The target was a winged helix-turn-helix DNA-binding protein from Bacillales, possibly a single domain of it.

Target sequence: MNDTLRITNVLNDDTRLSIYEYISKKHNGVNVQEIATQFNIHPNVARLHLSKLEDIGMVNSHIQKNKKGGRPFRI

Starting nanobody (VHH), numbered sequentially along the chain: QVQLVESGGGLVQPGGSLRLSCAASGFTFIAIEAAWFRQAPGKEREGVSWLRTFSGRTTYVDSVKDRFTISRHNANNTVYLQMNMLKPEDTAIYYCAAEGINGDNPLAGPEVYWGQGTQVTVSS

The two are predicted to dock like this:
């Protein structure tokens, strides 16, 4: 399956596309709680959307060595 | 409650290999990302490798690239770190970490869990 088709399938969710666009407007990244609040969805649902965006390389984040604040997700 | 337990550490000669394991005990734990960190004596804990559990995509720090491989067995709660061509500077306590959803308390949202660590010593 080519990357163009895979990217198209990930972005074929209205909420997920809106989440991507929201993150693109934030210079310092966003955490899961901010996404959950902004879109009125459970943090687990927000995290699933973010994981699908991460899988195609459009958003980046990793487990960090400390727990201060929520970790940021960035383009 | 989710607990992570590392195993497979020990003493090995330079150039040798070790395979670390990280087992989760939390039967409804749905892992989203797994990672290995390490802490050498007198140093801060640093990330070593990350695995996105859904896609299988992996990331490594440059100092271990091509020597270490993070992996996860199909449909189990065990994450591995295969360490080859070990060097004295790899000596550290190795910790596994996992981000996931606790099915026993899903309303808490995703959280990151840490293991207790396993010692790896690379010495003649």
């Amino acid at each position: 399956m080519n990357d163009t088709l895979r990217i198209t399938n990930v972005l074929n969710d209205d909420t997920r596309l809106s989440i991507y666009e929201y993150i693109s407007k934030k210079h310092n990244g966003v955490n899961v709680q901010e996404i959950a609040t902004q879109f009125n969805i459970h943090p687990n649902v927000a995290r699933l959307h973010l994981s699908k965006l991460e899988d195609i390389g459009m958003v980046n984040s990793h487990i960090q060595k400390n727990k201060k604040g929520g970790r940021p997700f960035r383009i | 409650q989710v607990q992570l337990v590392e195993s497979g550490g020990g003493l090995v000669q330079p150039g040798g290999s070790l395979r670390l394991s990280c087992a989760a005990s939390g039967f409804t734990f749905i892992a989203i990302e797994a990672a290995w960190f390490r802490q050498a004596p007198g140093k801060e804990r640093e990330g070593v490798s990350w695995l996105r559990t859904f896609s299988g995509r992996t990331t490594y720090v440059d100092s271990v690239k091509d020597r270490f491989t993070i992996s996860r067995h199909n449909a189990n709660n065990t994450v591995y770190l295969q360490m080859n061509m070990l060097k004295p500077e790899d000596t550290a306590i190795y910790y596994c970490a996992a981000e996931g959803i606790n099915g026993d308390n899903p309303l808490a949202g995703p959280e990151v869990y840490w293991g207790q660590g396993t010692q790896v010593t690379v010495s003649s």

All structures and binding effects described here were predicted by computation, and none was measured.

## Candidate 1: W50H

W50H was strongly disfavored by the calculation. In the starting design, which served as the first template, CDR2 residue W50 lay against target loop residues H62 and I63 and hydrogen-bonded to the I63 backbone. With histidine, no reliable complex emerged. The smaller ring probably could not supply both the nonpolar surface and a well-placed donor.

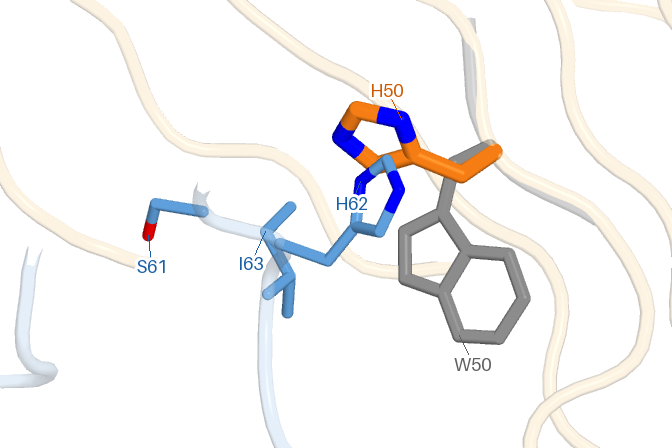
W50H laid onto the template's pose near target S61, H62 and I63, with the old side chain gray, the new one orange and target residues blue. These views use one predicted model apiece and draw its polar contacts as dashes; the text goes by what most predictions agree on, which may be fewer bonds.

## Candidate 2: E33R

The calculation strongly disfavored E33R. In CDR1, E33 had touched target H62 and I63, hydrogen-bonded to H62 and the I63 backbone, and formed a salt bridge with R71. The variant could not be placed confidently, plausibly because arginine turned that attraction into repulsion.

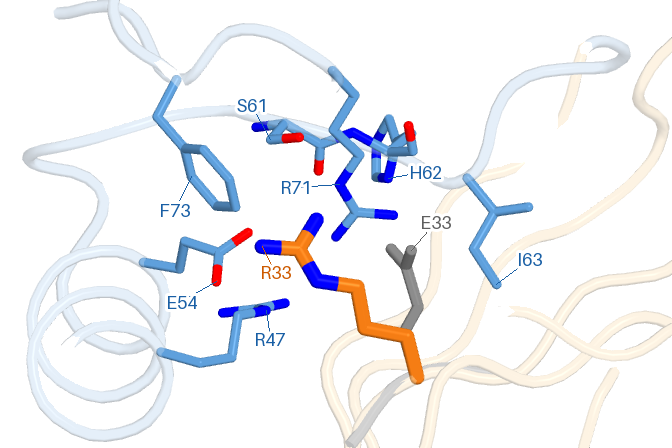
E33R laid onto the template's pose near target R47, H62, I63 and R71.

## Candidate 3: V112R

V112R was disfavored. The CDR3 valine had only grazed target I63 and K67, yet arginine left the binding mode uncertain. A long cation may have been a poor neighbor for an aliphatic side chain and a lysine.

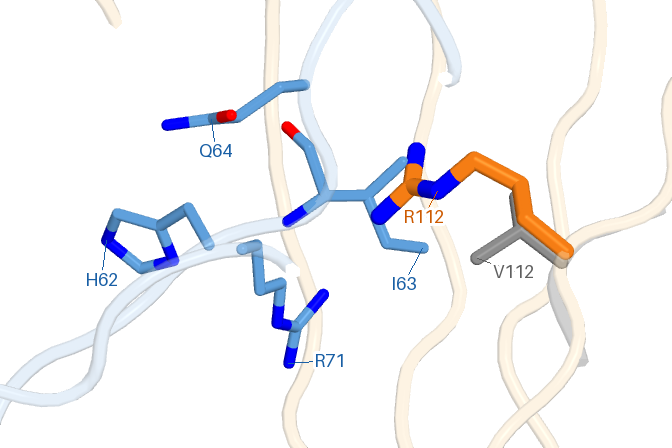
V112R laid onto the template's pose near target H62, I63, Q64 and R71.

## Candidate 4: R52K

The calculation favored R52K, which became the template. Like the arginine, this CDR2 lysine rested against target E54, formed a salt bridge with it and hydrogen-bonded to the S61 backbone. It also came near the like charges of target R47 and R71, so the contacts did not explain the gain.

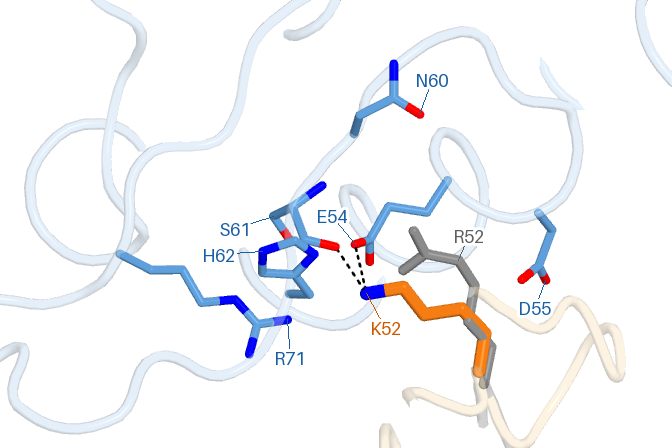
R52K with target E54, S61 and R71.

## Candidate 5: F54L/S55N/R57H/P110S

F54L/S55N/R57H/P110S was strongly disfavored by the calculation. In the template's CDR2, F54 had met target S51, S55 had met D55, and R57 had sat near the like charge of R6. CDR3 residue P110 had nestled against target P43, N44 and R47. No dependable pose was found, and the loss could not be assigned to any one change.

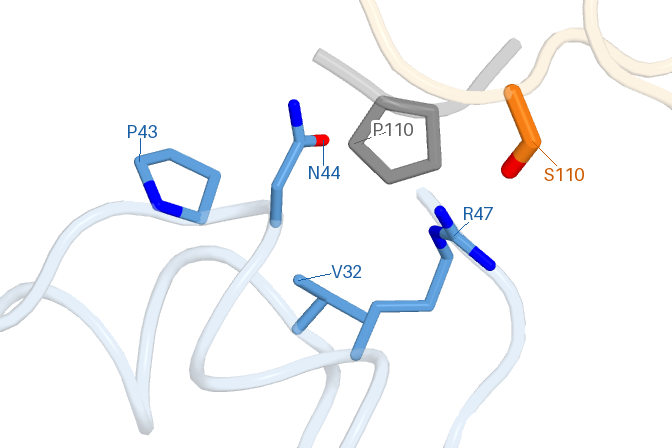
P110S with target V32, P43, N44 and R47.

## Candidate 6: E33R/K52R/P110G/E111R

The calculation also weighed heavily against E33R/K52R/P110G/E111R, leaving its placement unresolved. The set removed the acid paired with target R71, undid the lysine change and took away the proline ring beside target P43, N44 and R47. Binder E111 had made no lasting contact. E33R had been damaging alone and may have sufficed here.

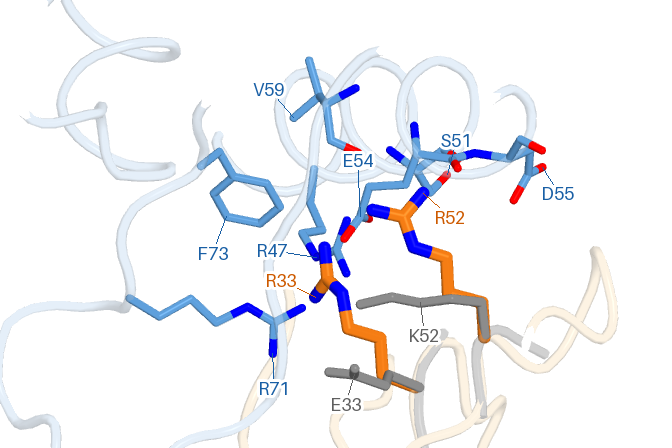
K52R and E33R laid onto the template's pose near target R47, E54 and R71.

## Candidate 7: A35M

A35M was strongly disfavored. The methyl group of CDR1 residue A35 had touched target I63, as had binder F37, W50 and A97. Methionine gave no trustworthy complex, suggesting that it filled space needed by the target's isoleucine.

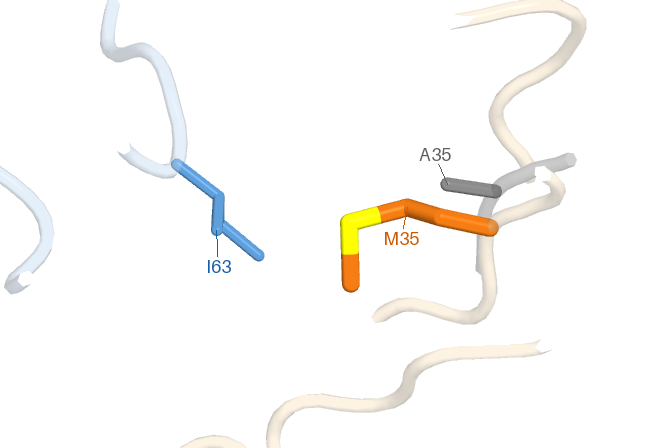
A35M beside target I63.

## Candidate 8: R57E

For R57E, the calculation was strongly unfavorable. The change removed a positive charge near target R6, but the CDR2 glutamate found no steady partner. Binder K52 also no longer lay close to target R47. Relieving like-charge pairs would ordinarily help, so the contacts left this result unexplained.

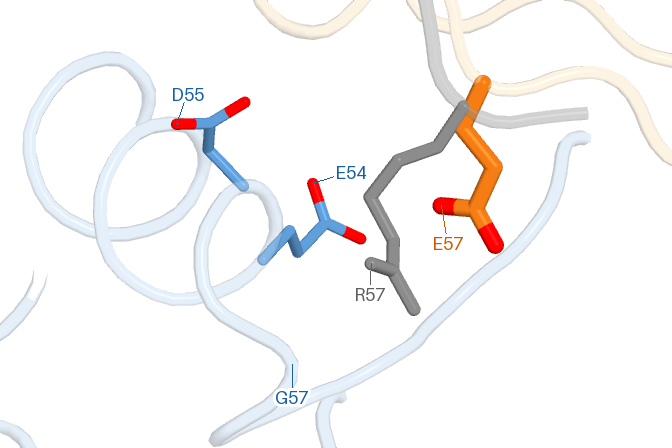
R57E with target E54, D55 and G57.

## Candidate 9: I32Y

I32Y was favored by the calculation and carried forward. The CDR1 isoleucine had leaned on target R47, whereas tyrosine reached both R47 and S51. Its broad ring probably covered more of this helix face, and aromatic rings often suit arginine. The gain came despite binder I101 losing touch with target L48.

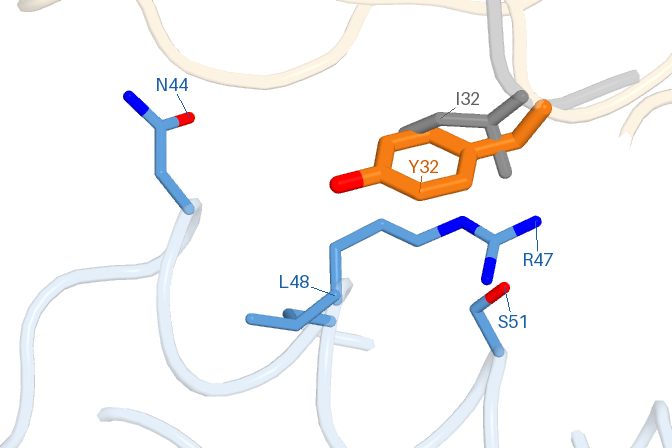
I32Y with target N44, R47, L48 and S51.

## Candidate 10: E33D/W50Q/E99D/L107T

The calculation strongly disfavored E33D/W50Q/E99D/L107T, and no convincing pose remained. Binder E33 had paired with target R71, and CDR3 residue E99 with both R47 and R71. Aspartate kept their charge but shortened their reach. Glutamine removed the ring covering target H62 and I63, while binder L107 had only brushed H42. The individual effects could not be separated.

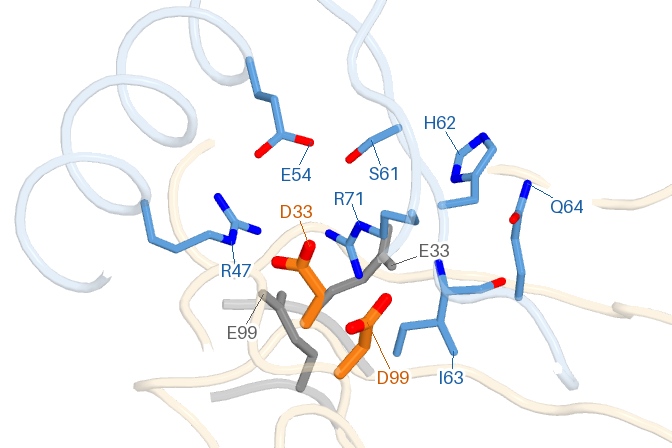
E33D and E99D laid onto the template's pose near target R47, H62, I63 and R71.

## Candidate 11: F29L/L107G/E111Q/V112L

F29L/L107G/E111Q/V112L was favored, and all four changes entered the template. Binder positions 29 and 111 had no stable target contact before or after, and position 107 still just skimmed H42. L112 settled against target I63, which valine had scarcely reached, while binder W114 lost that contact. The longer aliphatic side chain was a plausible contributor, though this candidate did not isolate it.

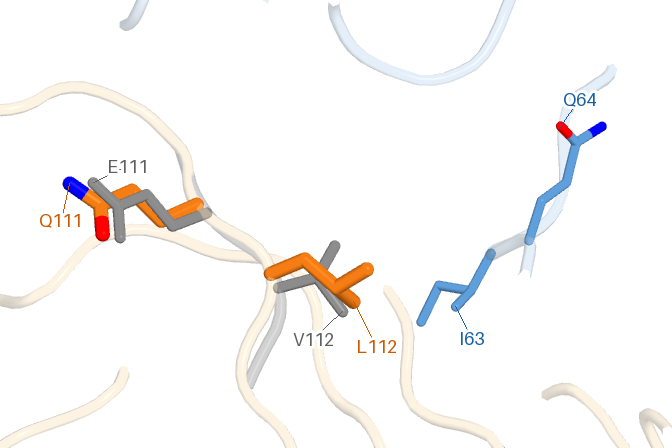
V112L and E111Q with target I63 and Q64.

## Candidate 12: P110E

P110E was strongly disfavored by the calculation. The CDR3 proline had fitted against target P43 and R47, and with glutamate the complex became uncertain. An opposite charge near R47 apparently could not replace the compact ring or its restraint on the loop.

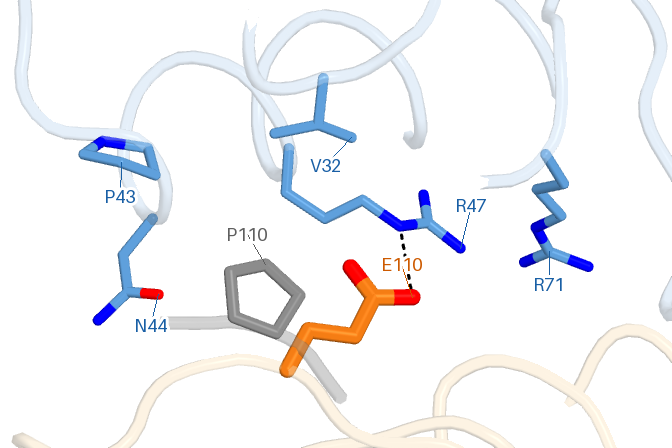
P110E with target P43, N44, R47 and R71.

## Candidate 13: P110F

The calculation strongly disfavored P110F as well. Phenylalanine touched target R47 and L48 but gave up P43. Binder Y32 and E99 no longer rested against R47, and S55 parted from target D55. The bulky ring seemed to disturb the fit well beyond its own site.

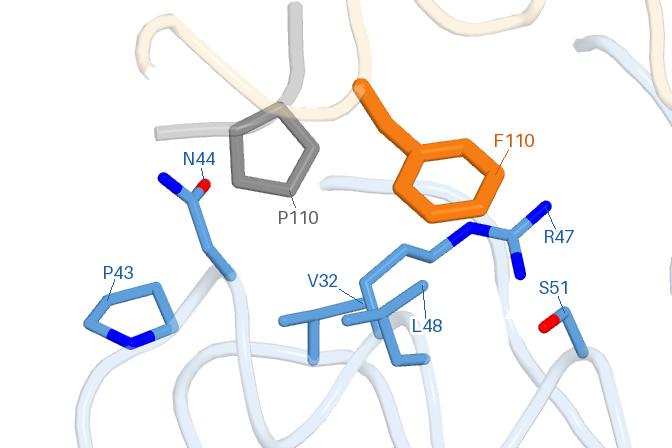
P110F with target P43, R47, L48 and S51.

## Candidate 14: Y32V/S55Y/I101S/G109Q

Y32V/S55Y/I101S/G109Q was heavily disfavored. Y55 kept contact with target D55 and added R6, but V32 lost R47 and S51. In CDR3, S101 lost target N44, Q109 lacked glycine's faint contacts with H42 and N44, and the P106 backbone no longer hydrogen-bonded to N44. Together, the changes appeared to loosen the hold on the target helix.

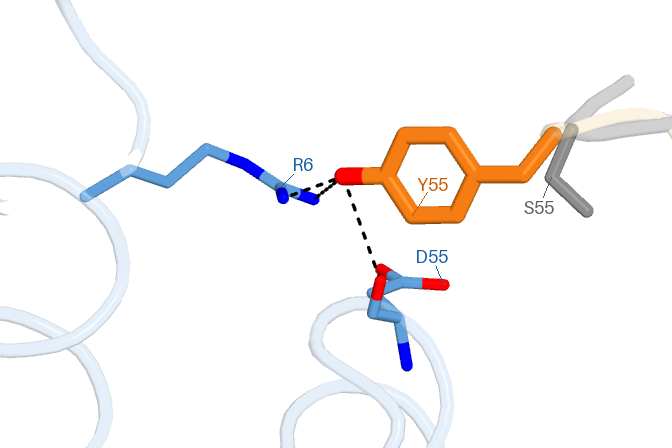
S55Y near target R6 and D55, with the old binder laid onto the new pose.

## Candidate 15: P110H

With P110H, the calculation was again strongly unfavorable. Histidine stayed against target R47 and hydrogen-bonded to N44, including through the backbone, but lost P43. As with glutamate and phenylalanine, the likely cost was proline's shape and rigidity, which the new polar contacts did not offset.

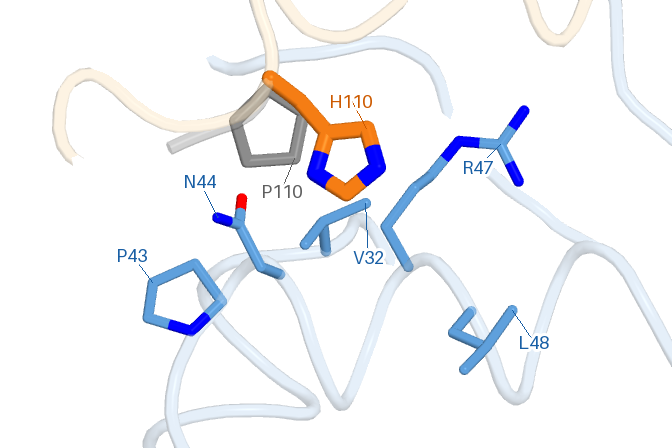
P110H with target P43, N44 and R47.

## Candidate 16: P106S

The calculation was essentially indifferent to P106S, and the template kept proline. Serine preserved the hydrogen bond from the CDR3 backbone to target N44, an interaction that apparently did not need the ring. Binder R57 gained a hydrogen bond to the target D55 backbone and E99 drew against R71, without a clear benefit.

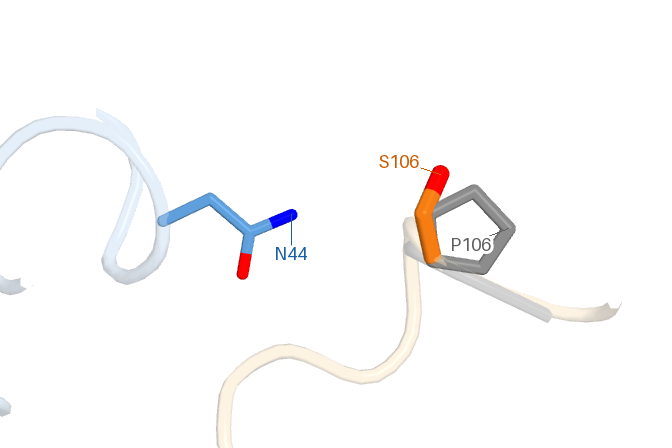
P106S beside target N44.

## Candidate 17: L112A

L112A was strongly disfavored by the calculation. Leucine had lain against target I63, and alanine yielded no well-defined complex. Together with the arginine result, this suggested that binder position 112 needed a nonpolar side chain long enough to reach I63.

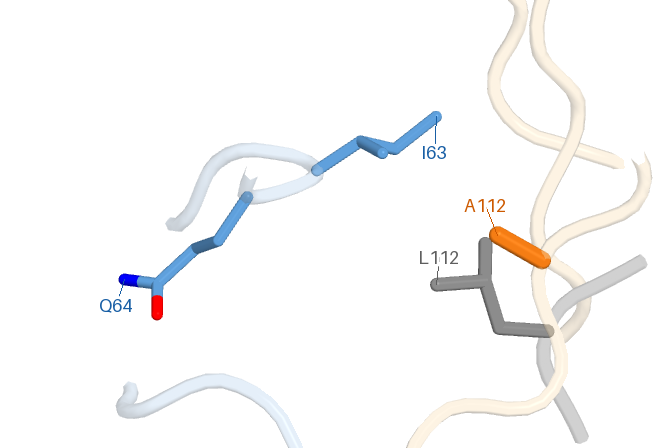
L112A with target I63 and Q64.

## Final design and target preferences

The best design overall was candidate 11, carrying F29L/I32Y/R52K/L107G/E111Q/V112L. The calculation strongly favored it over the start and modelled its interface with confidence.

Final sequence: QVQLVESGGGLVQPGGSLRLSCAASGFTLIAYEAAWFRQAPGKEREGVSWLKTFSGRTTYVDSVKDRFTISRHNANNTVYLQMNMLKPEDTAIYYCAAEGINGDNPGAGPQLYWGQGTQVTVSS

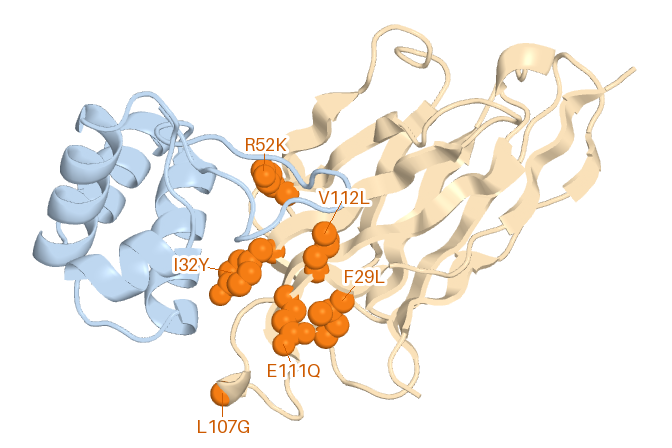
The whole final complex, with the target pale blue, the binder pale orange and side chains that differ from the start as orange spheres.

The predictions favored a close-fitting, largely nonpolar pocket around target I63, formed by binder A35, F37, W50, A97 and L112. Position 35 did better small, position 50 with tryptophan's large ring and hydrogen-bond donor, and position 112 with a substantial aliphatic side chain.

Beside that pocket, the favored designs matched the target's charges, with E33 facing R71, E99 facing R47 and R71, and K52 facing E54. E33, W50 and K52 also hydrogen-bonded to the target backbone at I63 or S61. Shorter acids were tried only alongside other changes, so the case for glutamate over aspartate remained tentative.

On the target helix, the predictions favored tyrosine at binder position 32 across R47 and S51, and proline at 110 against P43 and R47. I101 and the backbone at 106 held target N44, with serine tolerated at 106.

The changes to avoid, by these predictions, were arginine at 33 or 112, extra bulk at 35, a smaller ring at 50, alanine at 112, an acid at 57 and replacement of P110. Extra hydrogen bonds or fewer like-charge neighbors did not by themselves improve predicted binding.